# Shaping a nanobody against the D-alanyl carrier protein

The target is subunit 2 of D-alanine–poly(phosphoribitol) ligase, a small, acidic bacterial protein also known as the D-alanyl carrier protein.

Target sequence: MADLSAVITGFIRENFIAGRSDVSIDPDESLIESGIMDSTGVLELVEYLESTFDIKVEDEELVPENLETVNNIITFLRAKGVA

Starting nanobody: QVQLQESGGGLVQAGGSLRLSCAASERLSGLYVVGWFRQGPGKEREFAAAITWRRGSTYYADSVKGRFTISRDNDKNTVYLQMNSLKPDDTAVYYCAAERLFRSGNIYDPNGYRYWGQGTQVTVSS

A model of the two together, with the target as the first chain:
């Protein structure tokens, strides 16, 4: 069983905060408002999710409710059938 | 900063056709959606059609489905709206608008778009 929180947090840490383990990522904090992720980062995140979990993200699904926080991303992945 | 310029409007008889163009000032990234909105006399701006850059998904208002076709040319940074079987009710100022999918939240809502062209008048005479 994959720990989605650990996988998603690990990707964010490696790609948007240079792998720093001393930076805390609140799973309910906006990745955009905190400055961790910008609009280009959203595209990188989506490409990662599609390849890692073998899912298709539709253009209309690219909304903050699905992708703005770690918990949003986890909920979205579960809705796409990722356990 | 995206700047948009519409062209192709004019006067046409009912049943006729027009092709609108919306040229963007810079190459749009894969996150962008471009929509066409229209505003008739005394009315609010309403959605007509949209196309996404990422997958080329197209969306249409029910009132224009089957008559209007939205398309894009990535090399020219241009979106087209082919309007066929035009009716007097299609008379409006047509605006193109752009926004990033993630910021838009709702591609059908004009309030979801930051970048707007100046508009082009389409008049359909009976």
């Amino acid at each position: 069983m994959a720990d989605l929180s650990a996988v998603i947090t690990g990707f964010i840490r490696e790609n948007f905060i240079a792998g720093r383990s001393d930076v805390s990522i609140d799973p309910d904090e906006s990745l955009i408002e905190s400055g961790i992720m910008d609009s280009t980062g959203v595209l990188e995140l989506v490409e990662y999710l599609e390849s890692t979990f073998d899912i298709k993200v539709e253009d209309e699904e690219l909304v903050p409710e699905n992708l703005e926080t770690v918990n949003n991303i986890i909920t979205f992945l579960r809705a796409k059938g990722v356990a | 900063q995206v700047q948009l310029q519409e062209s192709g409007g004019g006067l046409v008889q009912a049943g006729g056709s027009l092709r609108l163009s919306c040229a963007a000032s810079e190459r749009l990234s894969g996150l962008y959606v471009v929509g066409w909105f229209r505003q008739g006399p005394g009315k609010e701006r309403e959605f007509a059609a949209a196309i996404t850059w990422r997958r080329g998904s197209t969306y249409y208002a029910d009132s224009v489905k089957g008559r209007f076709t939205i398309s894009r040319d990535n090399d020219k940074n241009t979106v087209y709206l082919q309007m066929n079987s035009l009716k007097p009710d299609d008379t409006a100022v047509y605006y193109c608008a752009a926004e990033r999918l993630f910021r838009s939240g709702n591609i059908y809502d004009p309030n979801g778009y930051r970048y707007w062209g100046q508009g082009t008048q389409v008049t359909v005479s009976s």

The site is largely helical, running from Ser39 to Glu50 and on through Lys56 to Glu68. Residues are numbered sequentially along each chain, without an antibody numbering scheme. All structures and binding effects here are computed, not measured. Each trial mutates the best design so far, called the reference, beginning with a nanobody that has no reliable modelled position on the target.

## Tyr59→Thr

Binder Tyr59, in CDR2, has no assignable contacts yet. With threonine there, the nanobody is predicted to be a poorer binder. Its placement stays uncertain, so contacts offer no explanation.

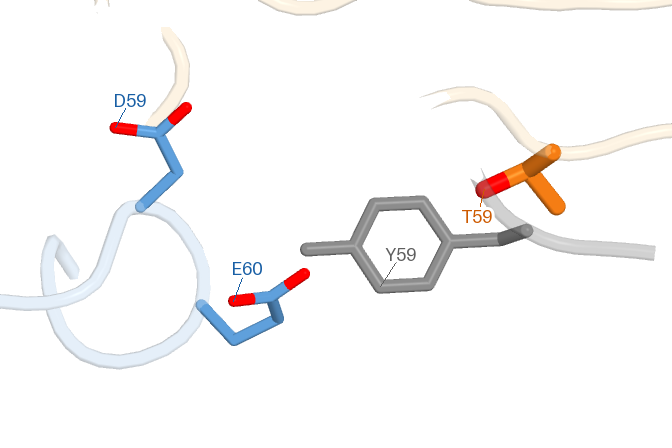
Tyr59→Thr near target Asp59 and Glu60, with the old side chain gray, the new one orange and target residues blue. These views use one predicted model apiece and draw its polar contacts as dashes; the text follows the consensus of the predictions, so the two can differ.

## Arg100→Ile and Phe102→Met

Both binder residues lie in CDR3, without established partners. The model suggests that the pair enhances binding, and it becomes the reference. Ile100 grazes target Ser39, while Met102 forms a backbone-to-backbone hydrogen bond with Leu62 and rests against Leu62, Val63, Pro64 and Leu67. Flexible methionine plausibly suits this nonpolar patch, although neither mutation is tested alone.

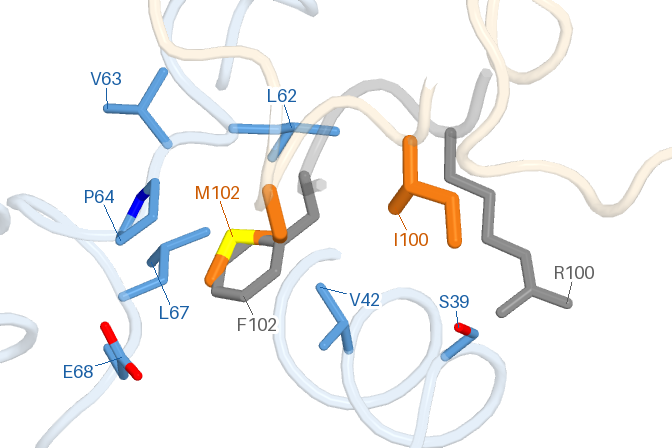
Arg100→Ile and Phe102→Met with target Ser39, Leu62, Val63, Pro64 and Leu67.

## Ser57→Ile

In CDR2, binder Ser57 hydrogen-bonds to target Asp59. Introducing isoleucine sharply decreases predicted affinity, and the complex is no longer well defined. A branched hydrocarbon cannot replace the hydroxyl and may crowd the carboxylate.

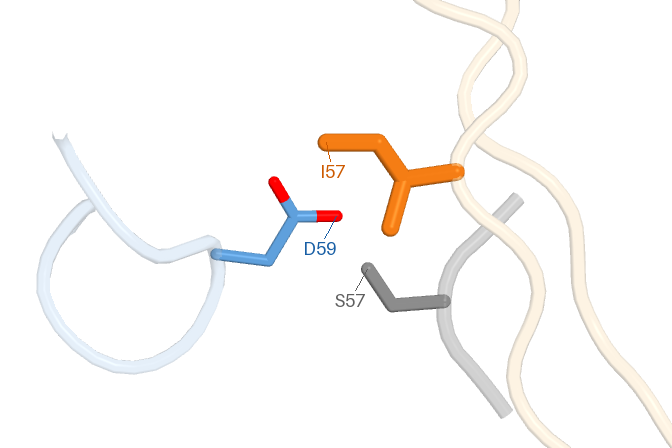
Ser57→Ile beside target Asp59.

## Gly30→Arg and Ser57→Gly

Binder Gly30, in CDR1, brushes target Leu43, and Ser57 bonds to Asp59. Together, the mutations send predicted binding steeply downward, leaving placement uncertain. Losing the serine hydroxyl may again matter, but the arginine could also contribute.

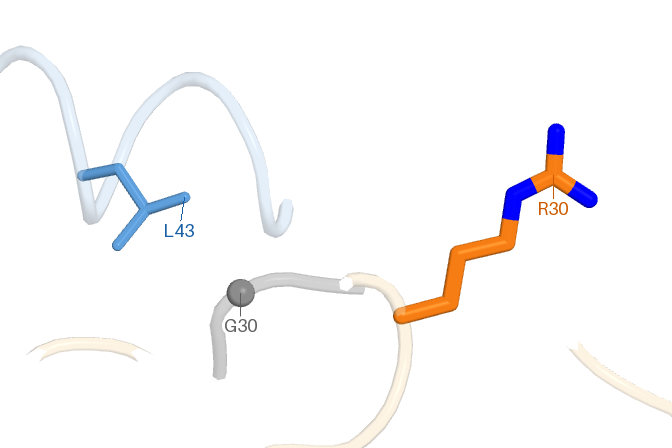
Gly30→Arg near target Leu43, with the variant laid onto the earlier pose.

## Gly30→Leu and Arg54→Met

Besides binder Gly30, by target Leu43, this trial changes CDR2's Arg54. That arginine forms salt bridges with target Glu50 and Asp59, hydrogen-bonds to the Val57 backbone, and lies against Leu43, Asp59 and Leu62. Evaluation suggests much poorer binding, with no dependable arrangement. Methionine keeps length but lacks the charge that probably anchors this loop; Leu30's share is unknown.

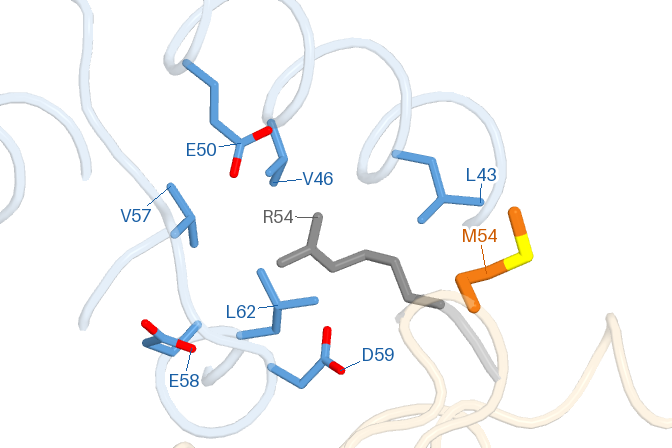
Arg54→Met amid target Leu43, Glu50, Val57, Asp59 and Leu62, with the variant laid onto the earlier pose.

## Gly30→Asp and Leu31→Arg

In CDR1, binder Gly30 skims target Leu43, while Leu31 nestles against Ser39, Val42 and Leu43. This variant is predicted to be a better binder and becomes the reference. Asp30 still only grazes Leu43. Arg31 gives up Val42 but retains the other contacts and hydrogen-bonds to Ser39. Binder Ile100 settles against Ser39, while Arg54 leaves Leu62. Arginine's nonpolar stem and polar tip may suit this mixed surface, though the mutations share the credit.

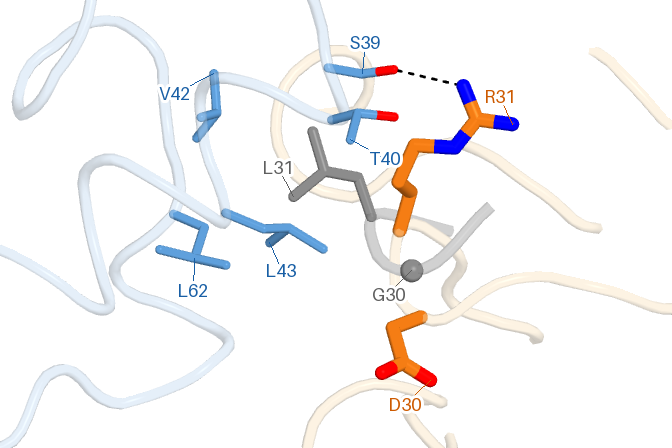
Gly30→Asp and Leu31→Arg by target Ser39, Val42 and Leu43.

## Ser57→Arg and Leu101→Ala

Binder Ser57 touches and bonds to target Asp59, while Leu101, in CDR3, leans on Leu62. According to the model, the pair greatly diminishes binding and leaves the complex unresolved. Arginine may be too large despite its complementary charge, and alanine probably sacrifices hydrophobic contact.

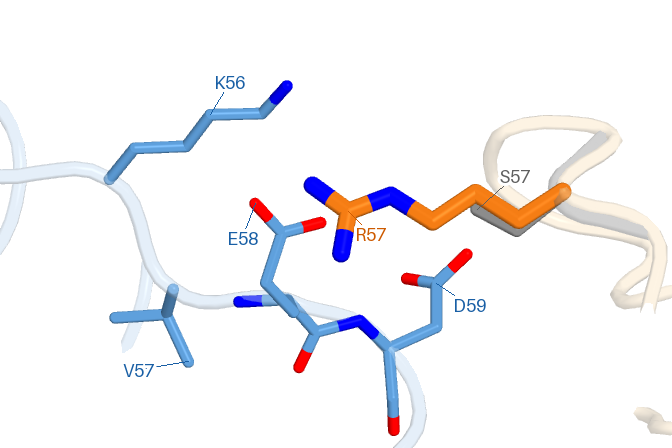
Ser57→Arg near target Lys56 to Asp59, with the variant laid onto the earlier pose.

## Arg55→Gly and Met102→Phe

Binder Arg55, in CDR2, forms a salt bridge with target Glu50, lies against Asp59 and the like-charged Lys56, and bonds to Asp59 through its backbone. Met102 now touches target Val42, Val63, Pro64, Leu67 and Glu68. Introducing both mutations markedly decreases predicted affinity, and no reliable placement remains. The lost charge, the rigid ring or both could be responsible.

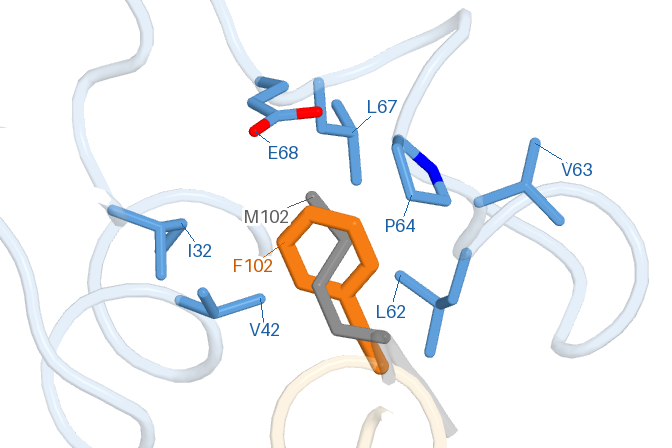
Met102→Phe among target Val42, Val63, Pro64, Leu67 and Glu68.

## Arg31→His

Binder Arg31 hydrogen-bonds to target Ser39 and contacts both it and Leu43. With histidine, predicted binding moves downward. Yet His31 preserves these interactions, and binder Arg54 regains Leu62, so the contacts do not explain the decline.

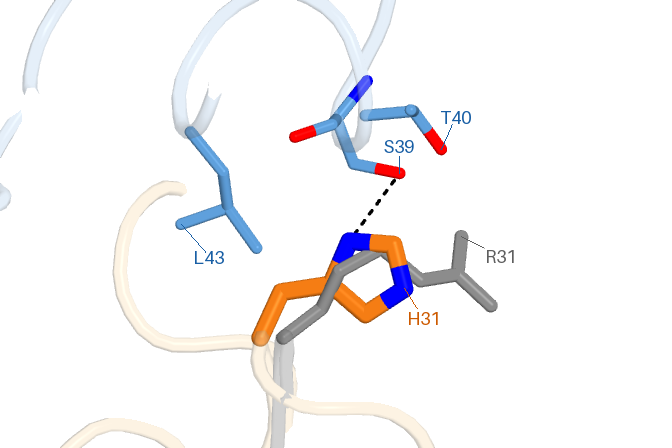
Arg31→His by target Ser39, Thr40 and Leu43.

## Arg55→Asn

Here binder Arg55, which pairs with target Glu50 and touches Lys56 and Asp59, changes alone. The calculation suggests far poorer binding. The nanobody sits differently, and Asn55 finds no lasting partner. Arginine's reach and charge therefore appear to help hold the orientation.

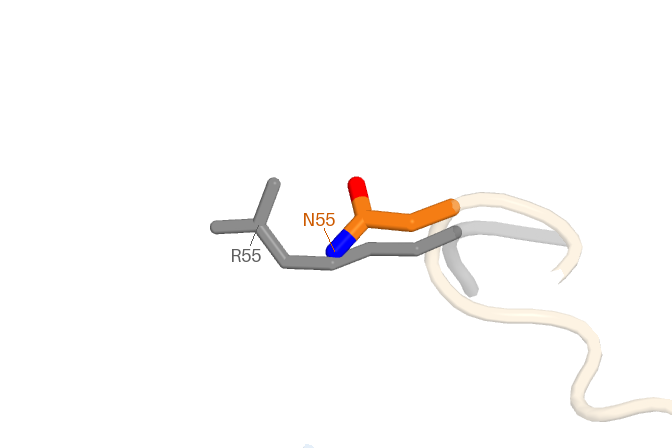
Arg55→Asn, with the old binder laid onto the new pose and no target residue close enough to draw.

## Tyr59→His and Met102→Leu

Binder Tyr59 rests on target Glu60, and Met102 occupies the patch around Val63 and Leu67. The result is predicted to be a much poorer binder, with uncertain geometry. Branched leucine may fit less well, though the smaller ring at 59 could equally be responsible.

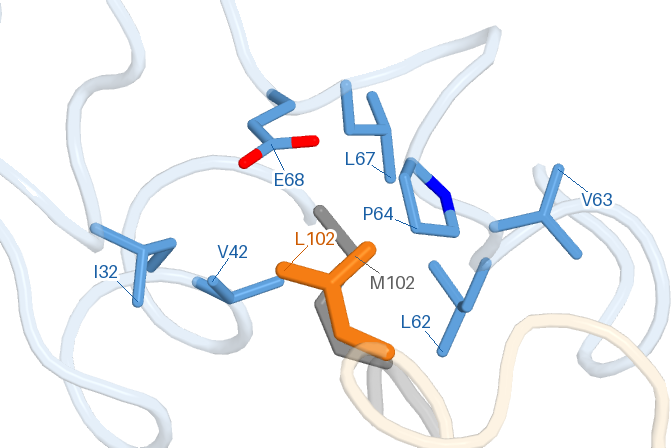
Met102→Leu among target Val42, Val63, Pro64 and Leu67.

## Arg31→Ile

Binder Arg31 again starts against target Ser39 and Leu43. The model indicates that isoleucine diminishes binding. Ile31 touches both but loses the Ser39 hydrogen bond. Since histidine keeps that bond and also falls short, arginine's length or charge may be what counts.

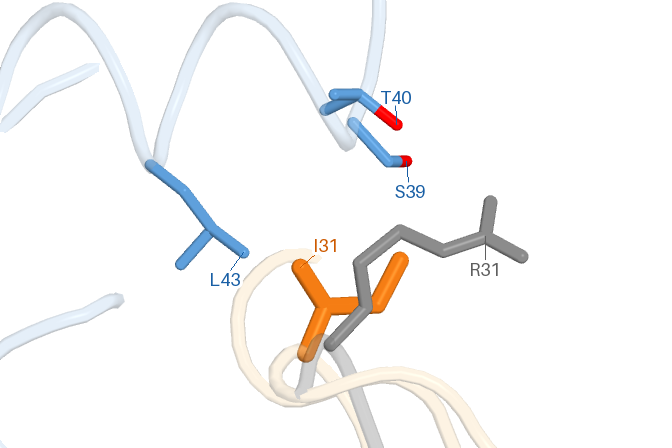
Arg31→Ile by target Ser39, Thr40 and Leu43.

## Met102→His

Binder Met102 reaches from target Val42 to Glu68. Introducing histidine alone strongly decreases predicted affinity, and the model cannot place the nanobody reliably. A rigid, polar ring seems ill-suited to this mostly hydrophobic surface.

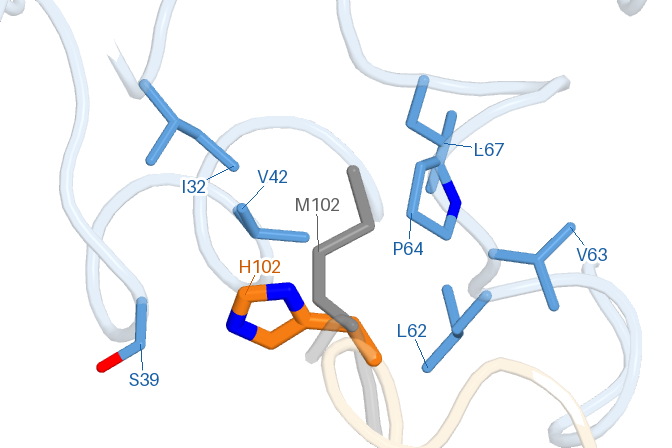
Met102→His near target Val42, Leu62, Val63, Pro64 and Leu67.

## Tyr59→Lys and Leu101→Glu

Binder Tyr59 contacts target Glu60, and Leu101 contacts Leu62. Predicted binding falls steeply, with no settled complex. Glutamate would bring negative charge to a nonpolar contact near target Asp59, probably a cost, but the lysine's effect cannot be separated.

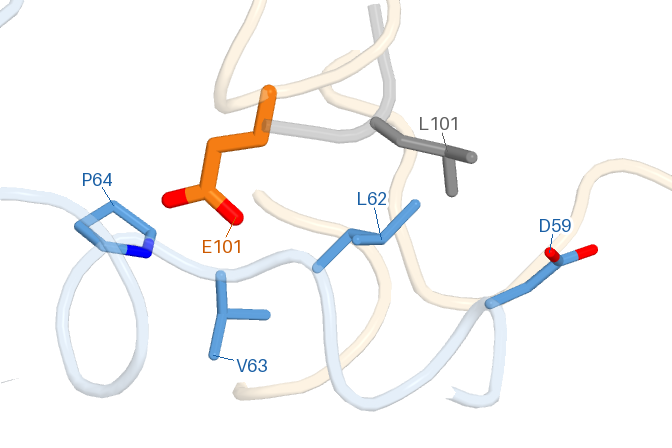
Leu101→Glu near target Asp59, Leu62, Val63 and Pro64.

## Ser57→His and Met102→Tyr

Binder Ser57 bonds to target Asp59, while Met102 covers the hydrophobic patch. Modelling suggests much poorer binding and yields no trustworthy placement. Either ring might be too bulky for its position.

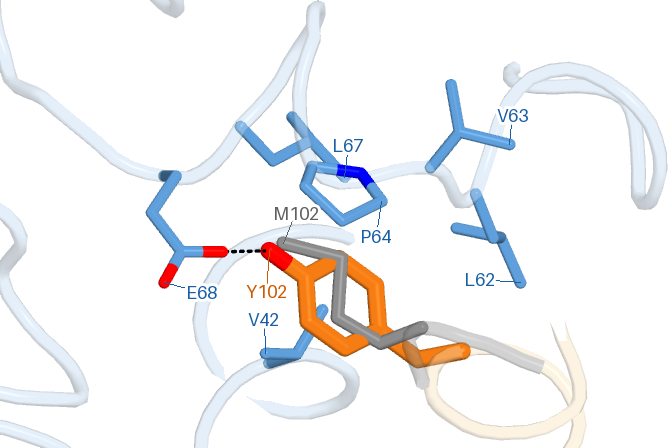
Met102→Tyr among target Val42, Val63, Pro64, Leu67 and Glu68.

## Ser29→Asp

Binder Ser29, in CDR1, has no persistent target contact. With aspartate, the nanobody is predicted to be a far better binder and becomes the reference. Asp29 also lacks a steady partner, although binder Arg54 regains target Leu62. The contacts hardly explain so large a gain; an effect on loop shape is one possibility.

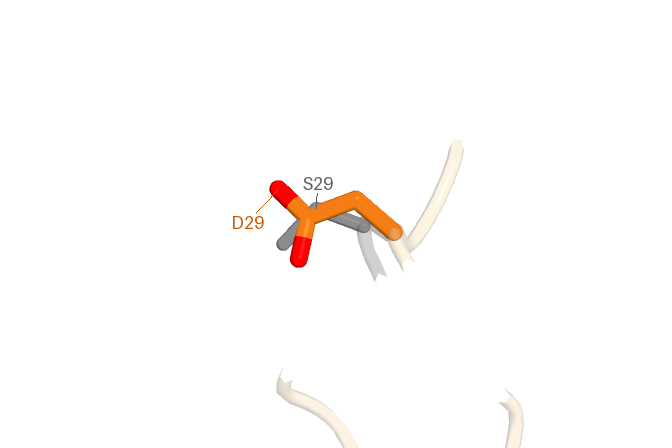
Ser29→Asp, with no target residue close enough to draw.

## Arg55→Val and Tyr108→Arg

Binder Arg55 now bonds to the target's Val57 backbone as well as engaging Glu50, Lys56 and Asp59. Tyr108, in CDR3, touches and hydrogen-bonds to target Glu60. The model indicates that the pair diminishes binding. Val55 merely brushes Asp59, while Arg108 forms a salt bridge with Glu60, apparently too little compensation.

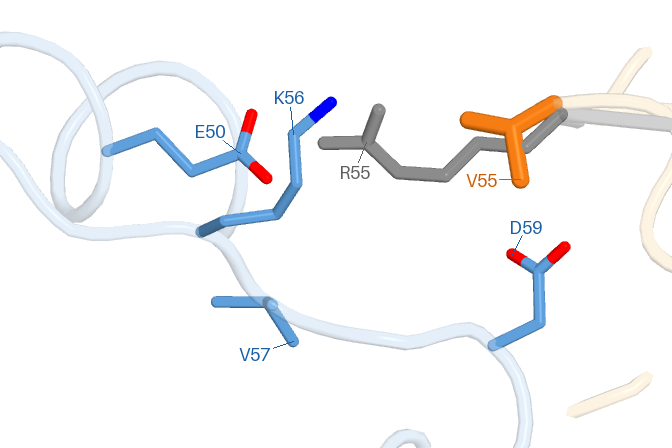
Arg55→Val near target Glu50, Lys56, Val57 and Asp59.

## Arg55→Gly and Met102→Phe, with Asp29 present

This pair recurs on the newer reference, where binder Arg55 still engages target Glu50 and Met102 the hydrophobic patch. Predicted affinity decreases sharply, though this time the contacts are defined. Gly55 keeps only its backbone bond to Asp59. Phe102 adds Ile32 and Leu62 but loses Glu68. Binder Tyr59 gains a hydrogen bond to target Glu60, which Tyr108 abandons, and Arg54 lies less closely against Asp59 while approaching the like-charged Lys56. Broader hydrophobic contact seemingly cannot offset the disturbed polar network.

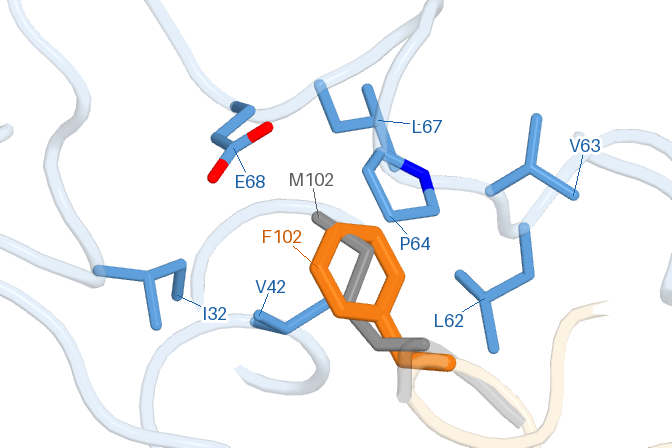
Met102→Phe among target Ile32, Val42, Leu62, Val63, Pro64 and Leu67.

## The final design

The best design carries Ser29→Asp, Gly30→Asp, Leu31→Arg, Arg100→Ile and Phe102→Met. It is predicted to bind far better than the starting nanobody, through a confidently modelled interface.

Final sequence: QVQLQESGGGLVQAGGSLRLSCAASERLDDRYVVGWFRQGPGKEREFAAAITWRRGSTYYADSVKGRFTISRDNDKNTVYLQMNSLKPDDTAVYYCAAEILMRSGNIYDPNGYRYWGQGTQVTVSS

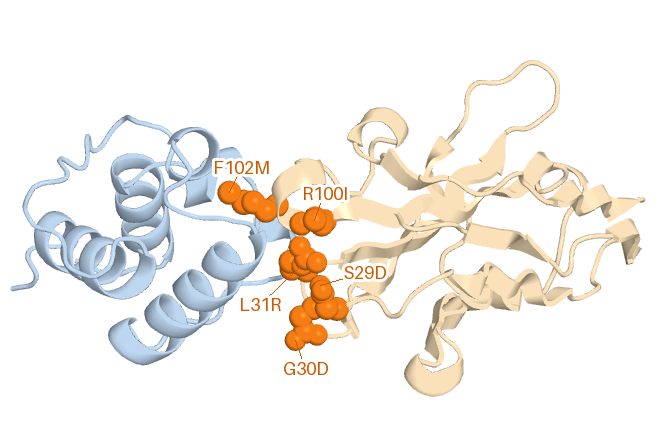
The final complex, with the target pale blue, the binder pale orange and side chains differing from the start as orange spheres.

## What the target asks of a binder

The predictions favor long, positive side chains facing the target's acidic residues: binder Arg54 and Arg55 both pair with Glu50, and Arg54 also with Asp59. Small hydroxyl-bearing residues, binder Thr52 and Ser57, hydrogen-bond to that same aspartate, while Tyr59 and Tyr108 engage target Glu60.

Alongside this polar network, they favor nonpolar CDR3 residues: flexible Met102 against target Val42, Val63, Pro64 and Leu67, Leu101 against Leu62, and Ile100 by Ser39. In CDR1, Arg31 is preferred at target Ser39 and Leu43, and Asp29 helps for reasons the contacts leave unclear.

The predictions argue against replacing Ser57, removing the charge at binder position 55 or placing a polar ring at 102. Changes to Arg54 and Leu101, and other replacements of Met102, also look unfavorable, although that evidence comes only from paired mutations.